Biochemist: The target is a tail fiber assembly protein from Yersiniaceae: MYQRALAGDYGVVSVCPDDGNYYEWDCSGWVLARTHAELEQEADEYKKANLLTLAAEAIAPLQDAVDLAIATDSEKELITAWKKYRVLLMKIDIAQSPDIIWPVVPE

The starting nanobody, numbered sequentially, is: QVQLQESGGGLVQAGGSLRLSCAVSGITDIILFWYWYRQAPGKQRELVAIINSYGSPLYADSAKGRFTISRDNTKNTVYLQMDNLKPEDTAVYYCNAFDARGDYWGQGTQVTVSS

Modelled complex:
């Protein structure tokens, strides 16, 4: 509410809205650039994508051991846990941001 | 057991710079995500930056172009380089670490930017 554009040396003072959203100056006034909710959703999309990549990387060598019939019992349990985790991640509805319940990372 | 400790806060003039650090002890897992949050008096806590285990960052719009998040895995430490500081950056800054066992939070470090 009380945020102000820099009153430089300084021209007309324009007050940036203090409503929790992000604004840009376009030479004539403040324009809405992004809502706080949009940033939170982007952060959750980033997390989901990164965790899916981590799951794929964890699964690949374990799957190789299974395919070659040299996987230990522990490795078979671990690949099952990572595959289950990946399915749970894929089912996450990002529209529920920021109220997402993240599944527990295996290990 | 697990402890996060922020440091590097303080009082700085507008236009100045600070570098925040956050170190974790008592952890055995790799930190998957490091976060910086901040909270100004009377406002809700807000995200500033994230860095994943690959070193790829995400920034809030208020931080883009001025702040840089980085991590040093050999020291289990995350950093926030804050340049061109403005009075509206005044807040308590918190680090947060996420690993396989969950989230861990620091106690916060005060950053005050005078006009």
């Amino acid at each position: 509410m009380y945020q102000r554009a820099l009153a430089g040396d300084y021209g007309v003072v324009s007050v940036c809205p203090d409503d929790g959203n992000y604004y840009e100056w376009d030479c004539s006034g403040w324009v809405l650039a992004r809502t706080h909710a949009e940033l939170e959703q982007e952060a959750d999309e980033y997390k989901k994508a990164n965790l899916l990549t981590l799951a794929a990387e964890a699964i690949a060598p374990l799957q190789d051991a299974v395919d070659l019939a040299i996987a230990t019992d522990s490795e078979k349990e671990l690949i099952t846990a990572w595959k289950k985790y990946r399915v749970l991640l894929m089912k996450i509805d990002i529209a529920q941001s920021p109220d997402i319940i993240w599944p527990v990372v295996p290990e | 057991q697990v402890q996060l400790q922020e440091s590097g806060g303080g009082l700085v003039q507008a236009g100045g710079s600070l570098r925040l650090s956050c170190a974790v002890s008592g952890i055995t897992d790799i930190i998957l995500f490091w976060y910086w949050y901040r909270q100004a008096p009377g406002k809700q806590r807000e995200l500033v930056a994230i860095i994943n285990s690959y070193g790829s960052p995400l920034y809030a719009d208020s931080a883009k172009g001025r702040f840089t998040i980085s991590r040093d895995n050999t020291k289990n430490t995350v950093y926030l380089q804050m340049d061109n500081l403005k009075p509206e950056d005044t807040a308590v800054y918190y680090c947060n670490a996420f690993d396989a066992r969950g989230d861990y939070w620091g106690q916060g470090t005060q950053v005050t930017v005078s006009s």

Structural biologist: All structures and binding outcomes here are computed, not measured.

Biochemist: Would the nanobody bind less well with phenylalanine in place of Leu32 and aspartate in place of Tyr59?

Structural biologist: Yes, far less well, by prediction. Leu32 in CDR1 rests against the target's Leu54 and Val105, while Tyr59 in CDR2 only grazes the target. The variant has no reliable pose, so the cause is unclear.

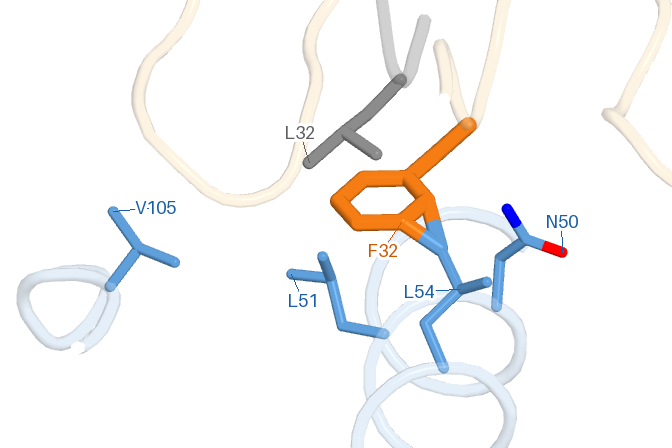
Phenylalanine in place of Leu32 near target Leu54 and Val105, with old side chains gray, new ones orange and target residues blue. Each close-up shows one of several predicted models, with close polar atoms joined by dashes; the text counts only contacts that most of the models share.

Biochemist: Is the variant with isoleucine in place of Phe33 and glutamine in place of Asn52 predicted to be the better binder?

Structural biologist: No, worse. Phe33 in CDR1 lies against the target's Tyr46, Lys47, Asn50 and Leu51, and Asn52 in CDR2 has a backbone hydrogen bond with Tyr46. The variant docks differently, with Ile33 against target Lys84 and Gln52 bonding to Lys83.

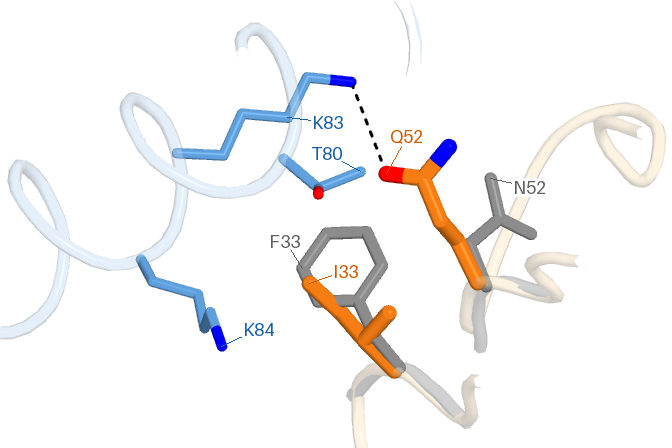
Isoleucine 33 and glutamine 52, overlaid with the old residues, near target Lys83 and Lys84.

Biochemist: Do arginine in place of Leu32 and tyrosine in place of Phe98 make a stronger binder?

Structural biologist: No, a much weaker one is predicted, with no dependable pose. Phe98 in CDR3 normally meets the target's Lys47 and Val105. Both changes add polarity near Val105, which may suit that greasy patch poorly.

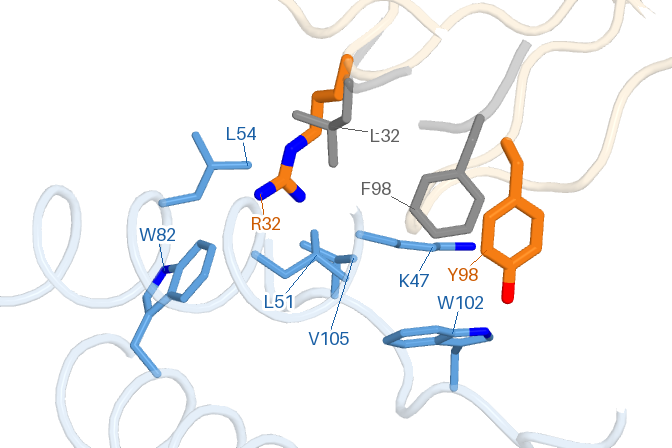
Arginine 32 and tyrosine 98, superimposed near target Lys47, Leu54 and Val105.

Biochemist: Are aspartate in place of Leu32 and histidine in place of Tyr35 worth pursuing?

Structural biologist: No, predicted binding is far worse. The nanobody relocates: Asp32 pairs with target Lys91, and CDR1 position 35 goes from brushing Lys47 to brushing Thr80 and Lys84. The salt bridge apparently cannot replace the original packing.

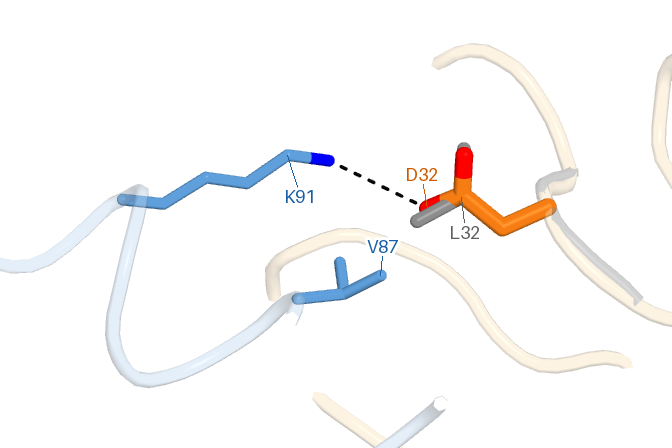
Aspartate in place of Leu32, overlaid near target Val87 and Lys91.

Biochemist: Do phenylalanine in place of Asn52 and isoleucine in place of Leu58 do anything to binding?

Structural biologist: Yes, they sharply weaken it in the prediction. Asn52 and Leu58, both in CDR2, flank the target's Tyr46, with Leu58 also reaching Glu42 and Ala43. Extra bulk or altered branching might disturb that fit, but no trustworthy pose emerges.

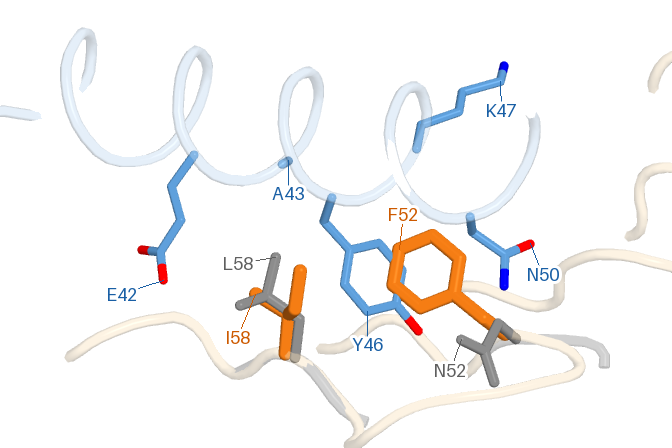
Phenylalanine 52 and isoleucine 58, superimposed near target Glu42, Tyr46 and Asn50.

Biochemist: Would tyrosine in place of Ser53 and lysine in place of Tyr54 bind less well?

Structural biologist: No, the variant is predicted to bind better and becomes the reference. In CDR2, Ser53 hardly reaches the target's Leu54, whereas Tyr53 packs against it and hydrogen-bonds to Glu57. Lys54 trades the old tyrosine's helix packing and hydrogen bond for a salt bridge with Glu57. Engaging that acid twice plausibly helps, though neither change is isolated.

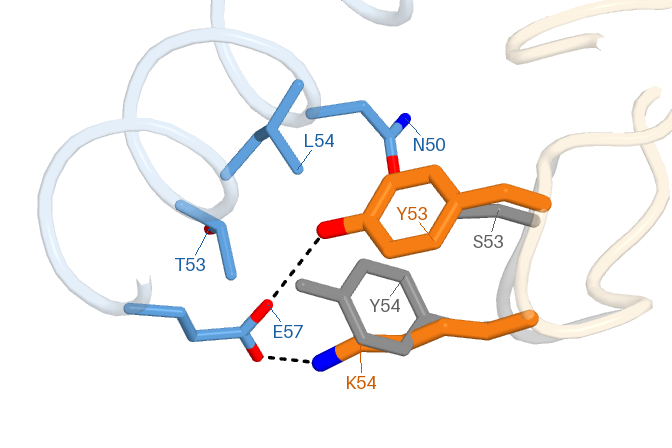
Tyrosine 53 and lysine 54 beside target Leu54 and Glu57.

Biochemist: Is the variant with isoleucine in place of Phe33 and asparagine in place of Tyr53 predicted to be better?

Structural biologist: No, far worse. Ile33 keeps only the target's Lys47, and Asn53 loses both Leu54 and Glu57. These smaller side chains seem to leave the helix poorly covered.

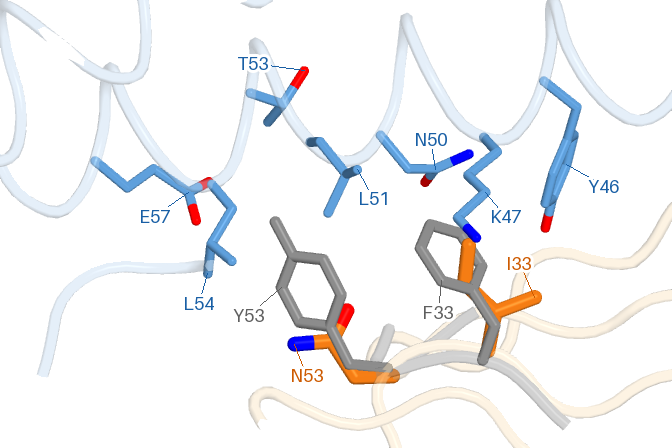
Isoleucine 33 and asparagine 53 near target Lys47, Leu54 and Glu57.

Biochemist: Do tyrosine in place of Leu58 and aspartate in place of Tyr59 give a stronger binder?

Structural biologist: No, a weaker one is expected. Tyr58 hydrogen-bonds to the target's Glu42 and keeps Tyr46 but leaves Ala43, while Asp59 has no lasting contact. Asn52 loses its backbone bond to Tyr46, and framework Asp61 its salt bridge to target Arg34, which may outweigh the new bond.

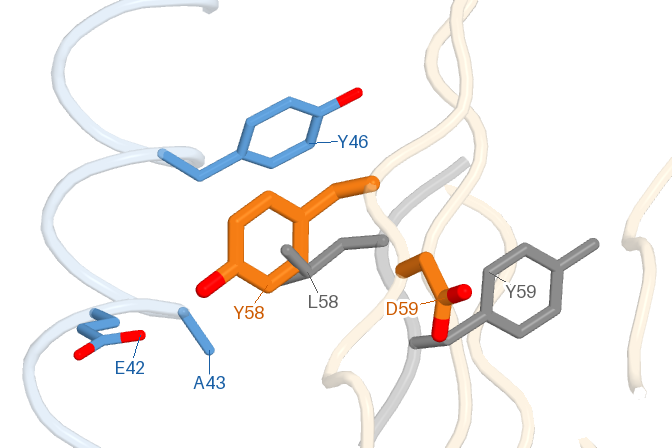
Tyrosine 58 and aspartate 59, with target Glu42, Ala43 and Tyr46.

Biochemist: Are leucine in place of Phe33 and glycine in place of Ser56 worth pursuing?

Structural biologist: Not for binding, which is predicted to be about unchanged, so the reference stays. Leu33 retains the target's Lys47 and Asn50 but gives up Tyr46 and Leu51. CDR2 position 56 bonds to Tyr46 through the backbone, which glycine can still do.

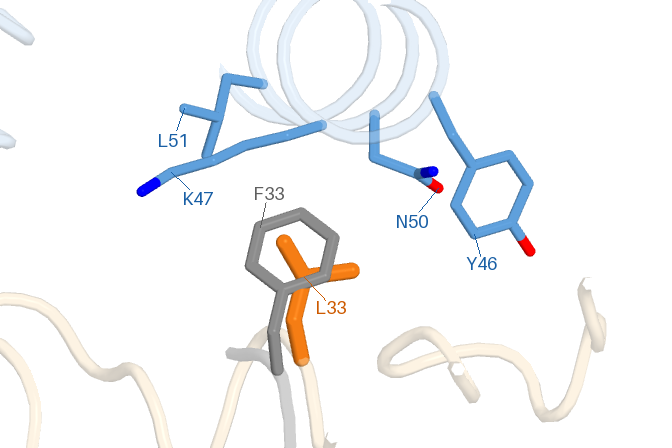
Leucine in place of Phe33 near target Tyr46, Lys47, Asn50 and Leu51.

Biochemist: Do glutamate in place of Ile50 and threonine in place of Ser56 affect binding at all?

Structural biologist: Yes, predicted binding drops steeply. Ile50 in CDR2 sits against the target's Ala43 and Tyr46, probably a poor place for a charge. The variant settles elsewhere, with Glu50 bonding to target Thr80 and Thr56 finding no steady partner.

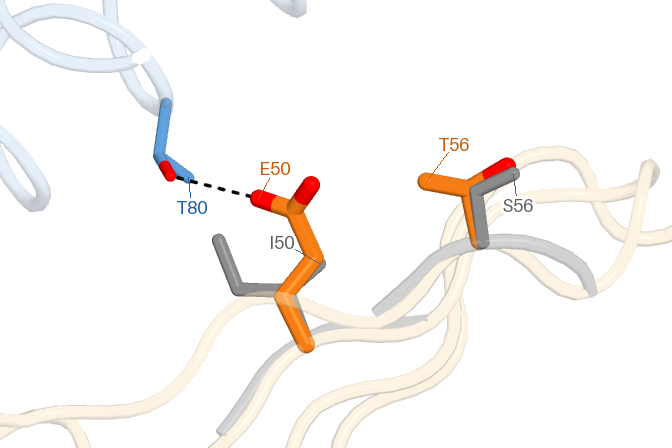
Glutamate 50 and threonine 56, overlaid with the old residues, with target Thr80.

Biochemist: Would phenylalanine in place of both Trp34 and Leu58 bind less well?

Structural biologist: No, about as well, by prediction, and neither is kept. CDR1 position 34 has no steady target contact either way. Phe58 preserves the target's Glu42, Ala43 and Tyr46 and adds Leu39, but the nanobody's Leu47 loses Leu39, so the exchange may even out.

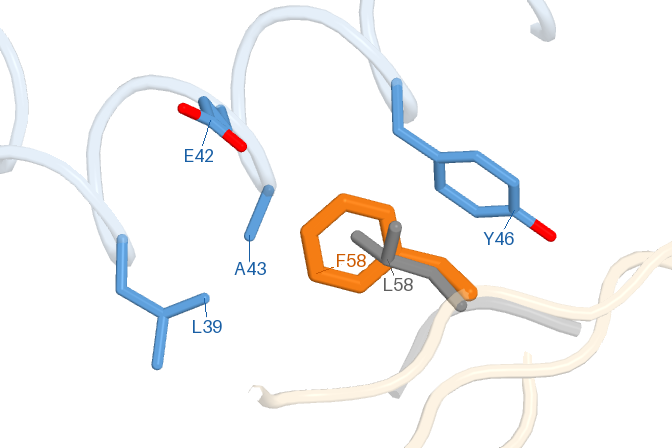
Phenylalanine in place of Leu58 near target Leu39, Glu42, Ala43 and Tyr46.

Biochemist: Is the variant with phenylalanine in place of both Tyr35 and Tyr53 predicted to be better?

Structural biologist: No, much worse. Phe53 still lies against the target's Leu54 but cannot hydrogen-bond to Glu57, and Phe35 loses a faint touch on Lys47. The missing bond is the visible suspect, though either hydroxyl could matter.

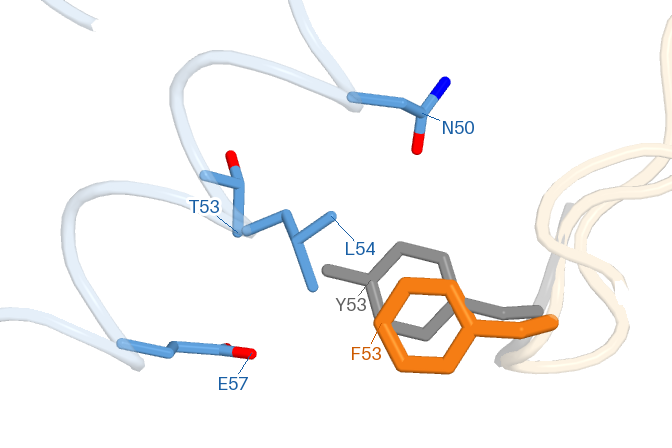
Phenylalanine in place of Tyr53 near target Leu54 and Glu57.

Biochemist: Do glutamine in place of Asn52 and isoleucine in place of Ser56 make a stronger binder?

Structural biologist: No, a far weaker one is predicted, without a credible pose. Both original residues make backbone bonds with the target's Tyr46, and Asn52 also bonds to Asn50. Larger side chains may distort this part of the loop.

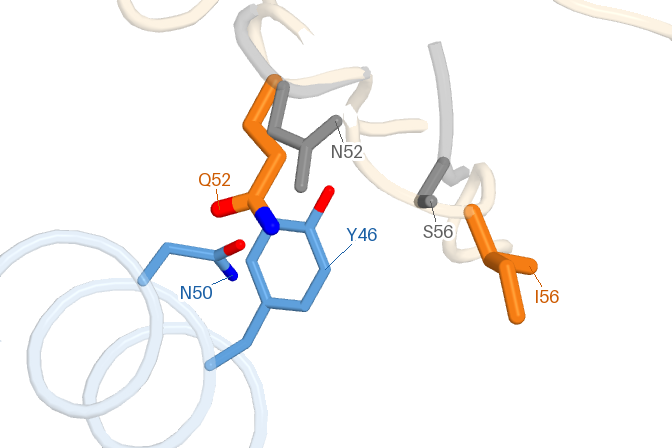
Glutamine 52 and isoleucine 56, superimposed near target Tyr46 and Asn50.

Biochemist: Are serine in place of Asp29 and tryptophan in place of Phe98 worth pursuing?

Structural biologist: Yes, predicted binding improves, and this becomes the reference. Trp98 keeps the target's Lys47 and Val105 and extends to Leu51 and Trp102, so its larger ring probably fills that patch better. Ser29 in CDR1 also removes an acid that grazes target Glu107, possibly easing repulsion, so the credit may be shared.

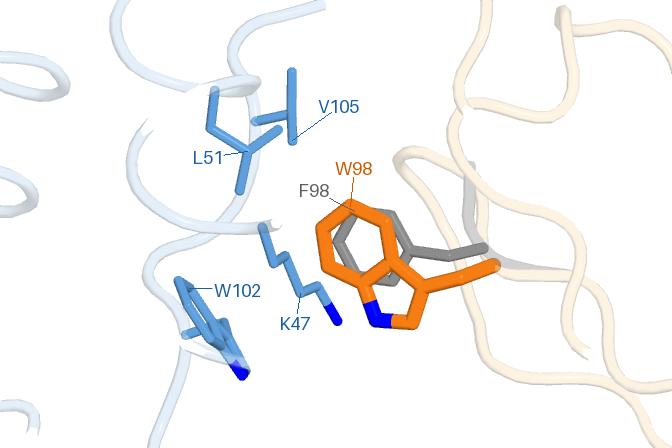
Tryptophan in place of Phe98 among target Lys47, Leu51, Trp102 and Val105.

Biochemist: Do proline in place of Tyr59 and glycine in place of Trp98 do anything to binding?

Structural biologist: Yes, they greatly weaken predicted binding, leaving no reliable pose. Glycine removes the ring that spans the target's helix and tail. Tyr59 only brushes target Arg34, but proline could strain the nanobody's backbone.

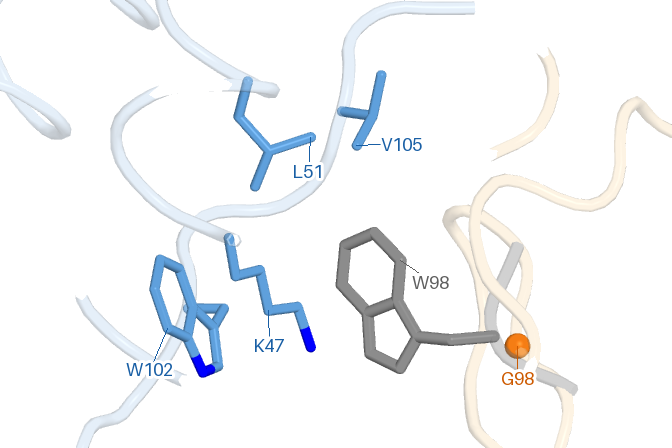
Glycine in place of Trp98, superimposed near target Lys47, Leu51, Trp102 and Val105.

Biochemist: Would aspartate in place of Tyr35 and glycine in place of Ser56 bind less well?

Structural biologist: Yes, less well, by prediction. Asp35 gains a salt bridge with the target's Lys47 and Gly56 keeps its bond to Tyr46, but Trp98 loses Val105. Since glycine is tolerated alongside Leu33, aspartate seems the likelier cause.

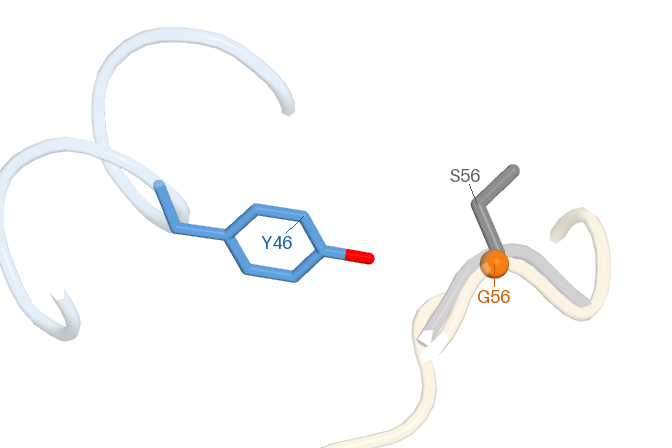
Glycine in place of Ser56 beside target Tyr46.

Biochemist: Which design is best overall?

Structural biologist: The one carrying Ser29, Tyr53, Lys54 and Trp98, with a confidently modelled interface and far better predicted binding than the start: QVQLQESGGGLVQAGGSLRLSCAVSGITSIILFWYWYRQAPGKQRELVAIINYKGSPLYADSAKGRFTISRDNTKNTVYLQMDNLKPEDTAVYYCNAWDARGDYWGQGTQVTVSS

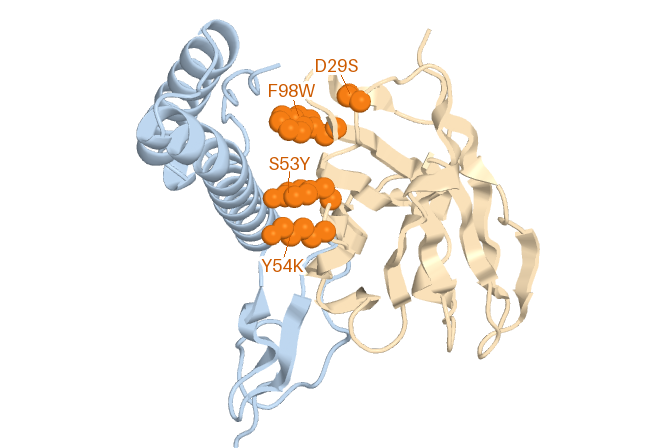
The final complex, with the target pale blue, the nanobody pale orange and changed side chains as orange spheres.

Biochemist: What does this target want from a binder?

Structural biologist: The predictions favor nonpolar cover along the target helix from Leu39 to Leu54, with polar partners for Glu57. On the nanobody, that means leucine at 32, phenylalanine or leucine at 33, isoleucine at 50, and leucine or phenylalanine at 58. Tryptophan at 98 links the helix to the target's Trp102 and Val105, while the nanobody's Tyr53 and Lys54 offer Glu57 a hydroxyl and a positive charge. Asn52 and a small residue at 56 preserve the backbone bonds with target Tyr46, and tyrosines at 35 and 59 are best left alone.

With changes always paired, individual blame is tentative, but the predictions disfavor charges at 32, 35 and 50, isoleucine at 33, larger residues at 52 and 56, and losing the hydroxyl at 53 or the ring at 98. A new salt bridge or hydrogen bond offers little when existing contacts are lost to make it.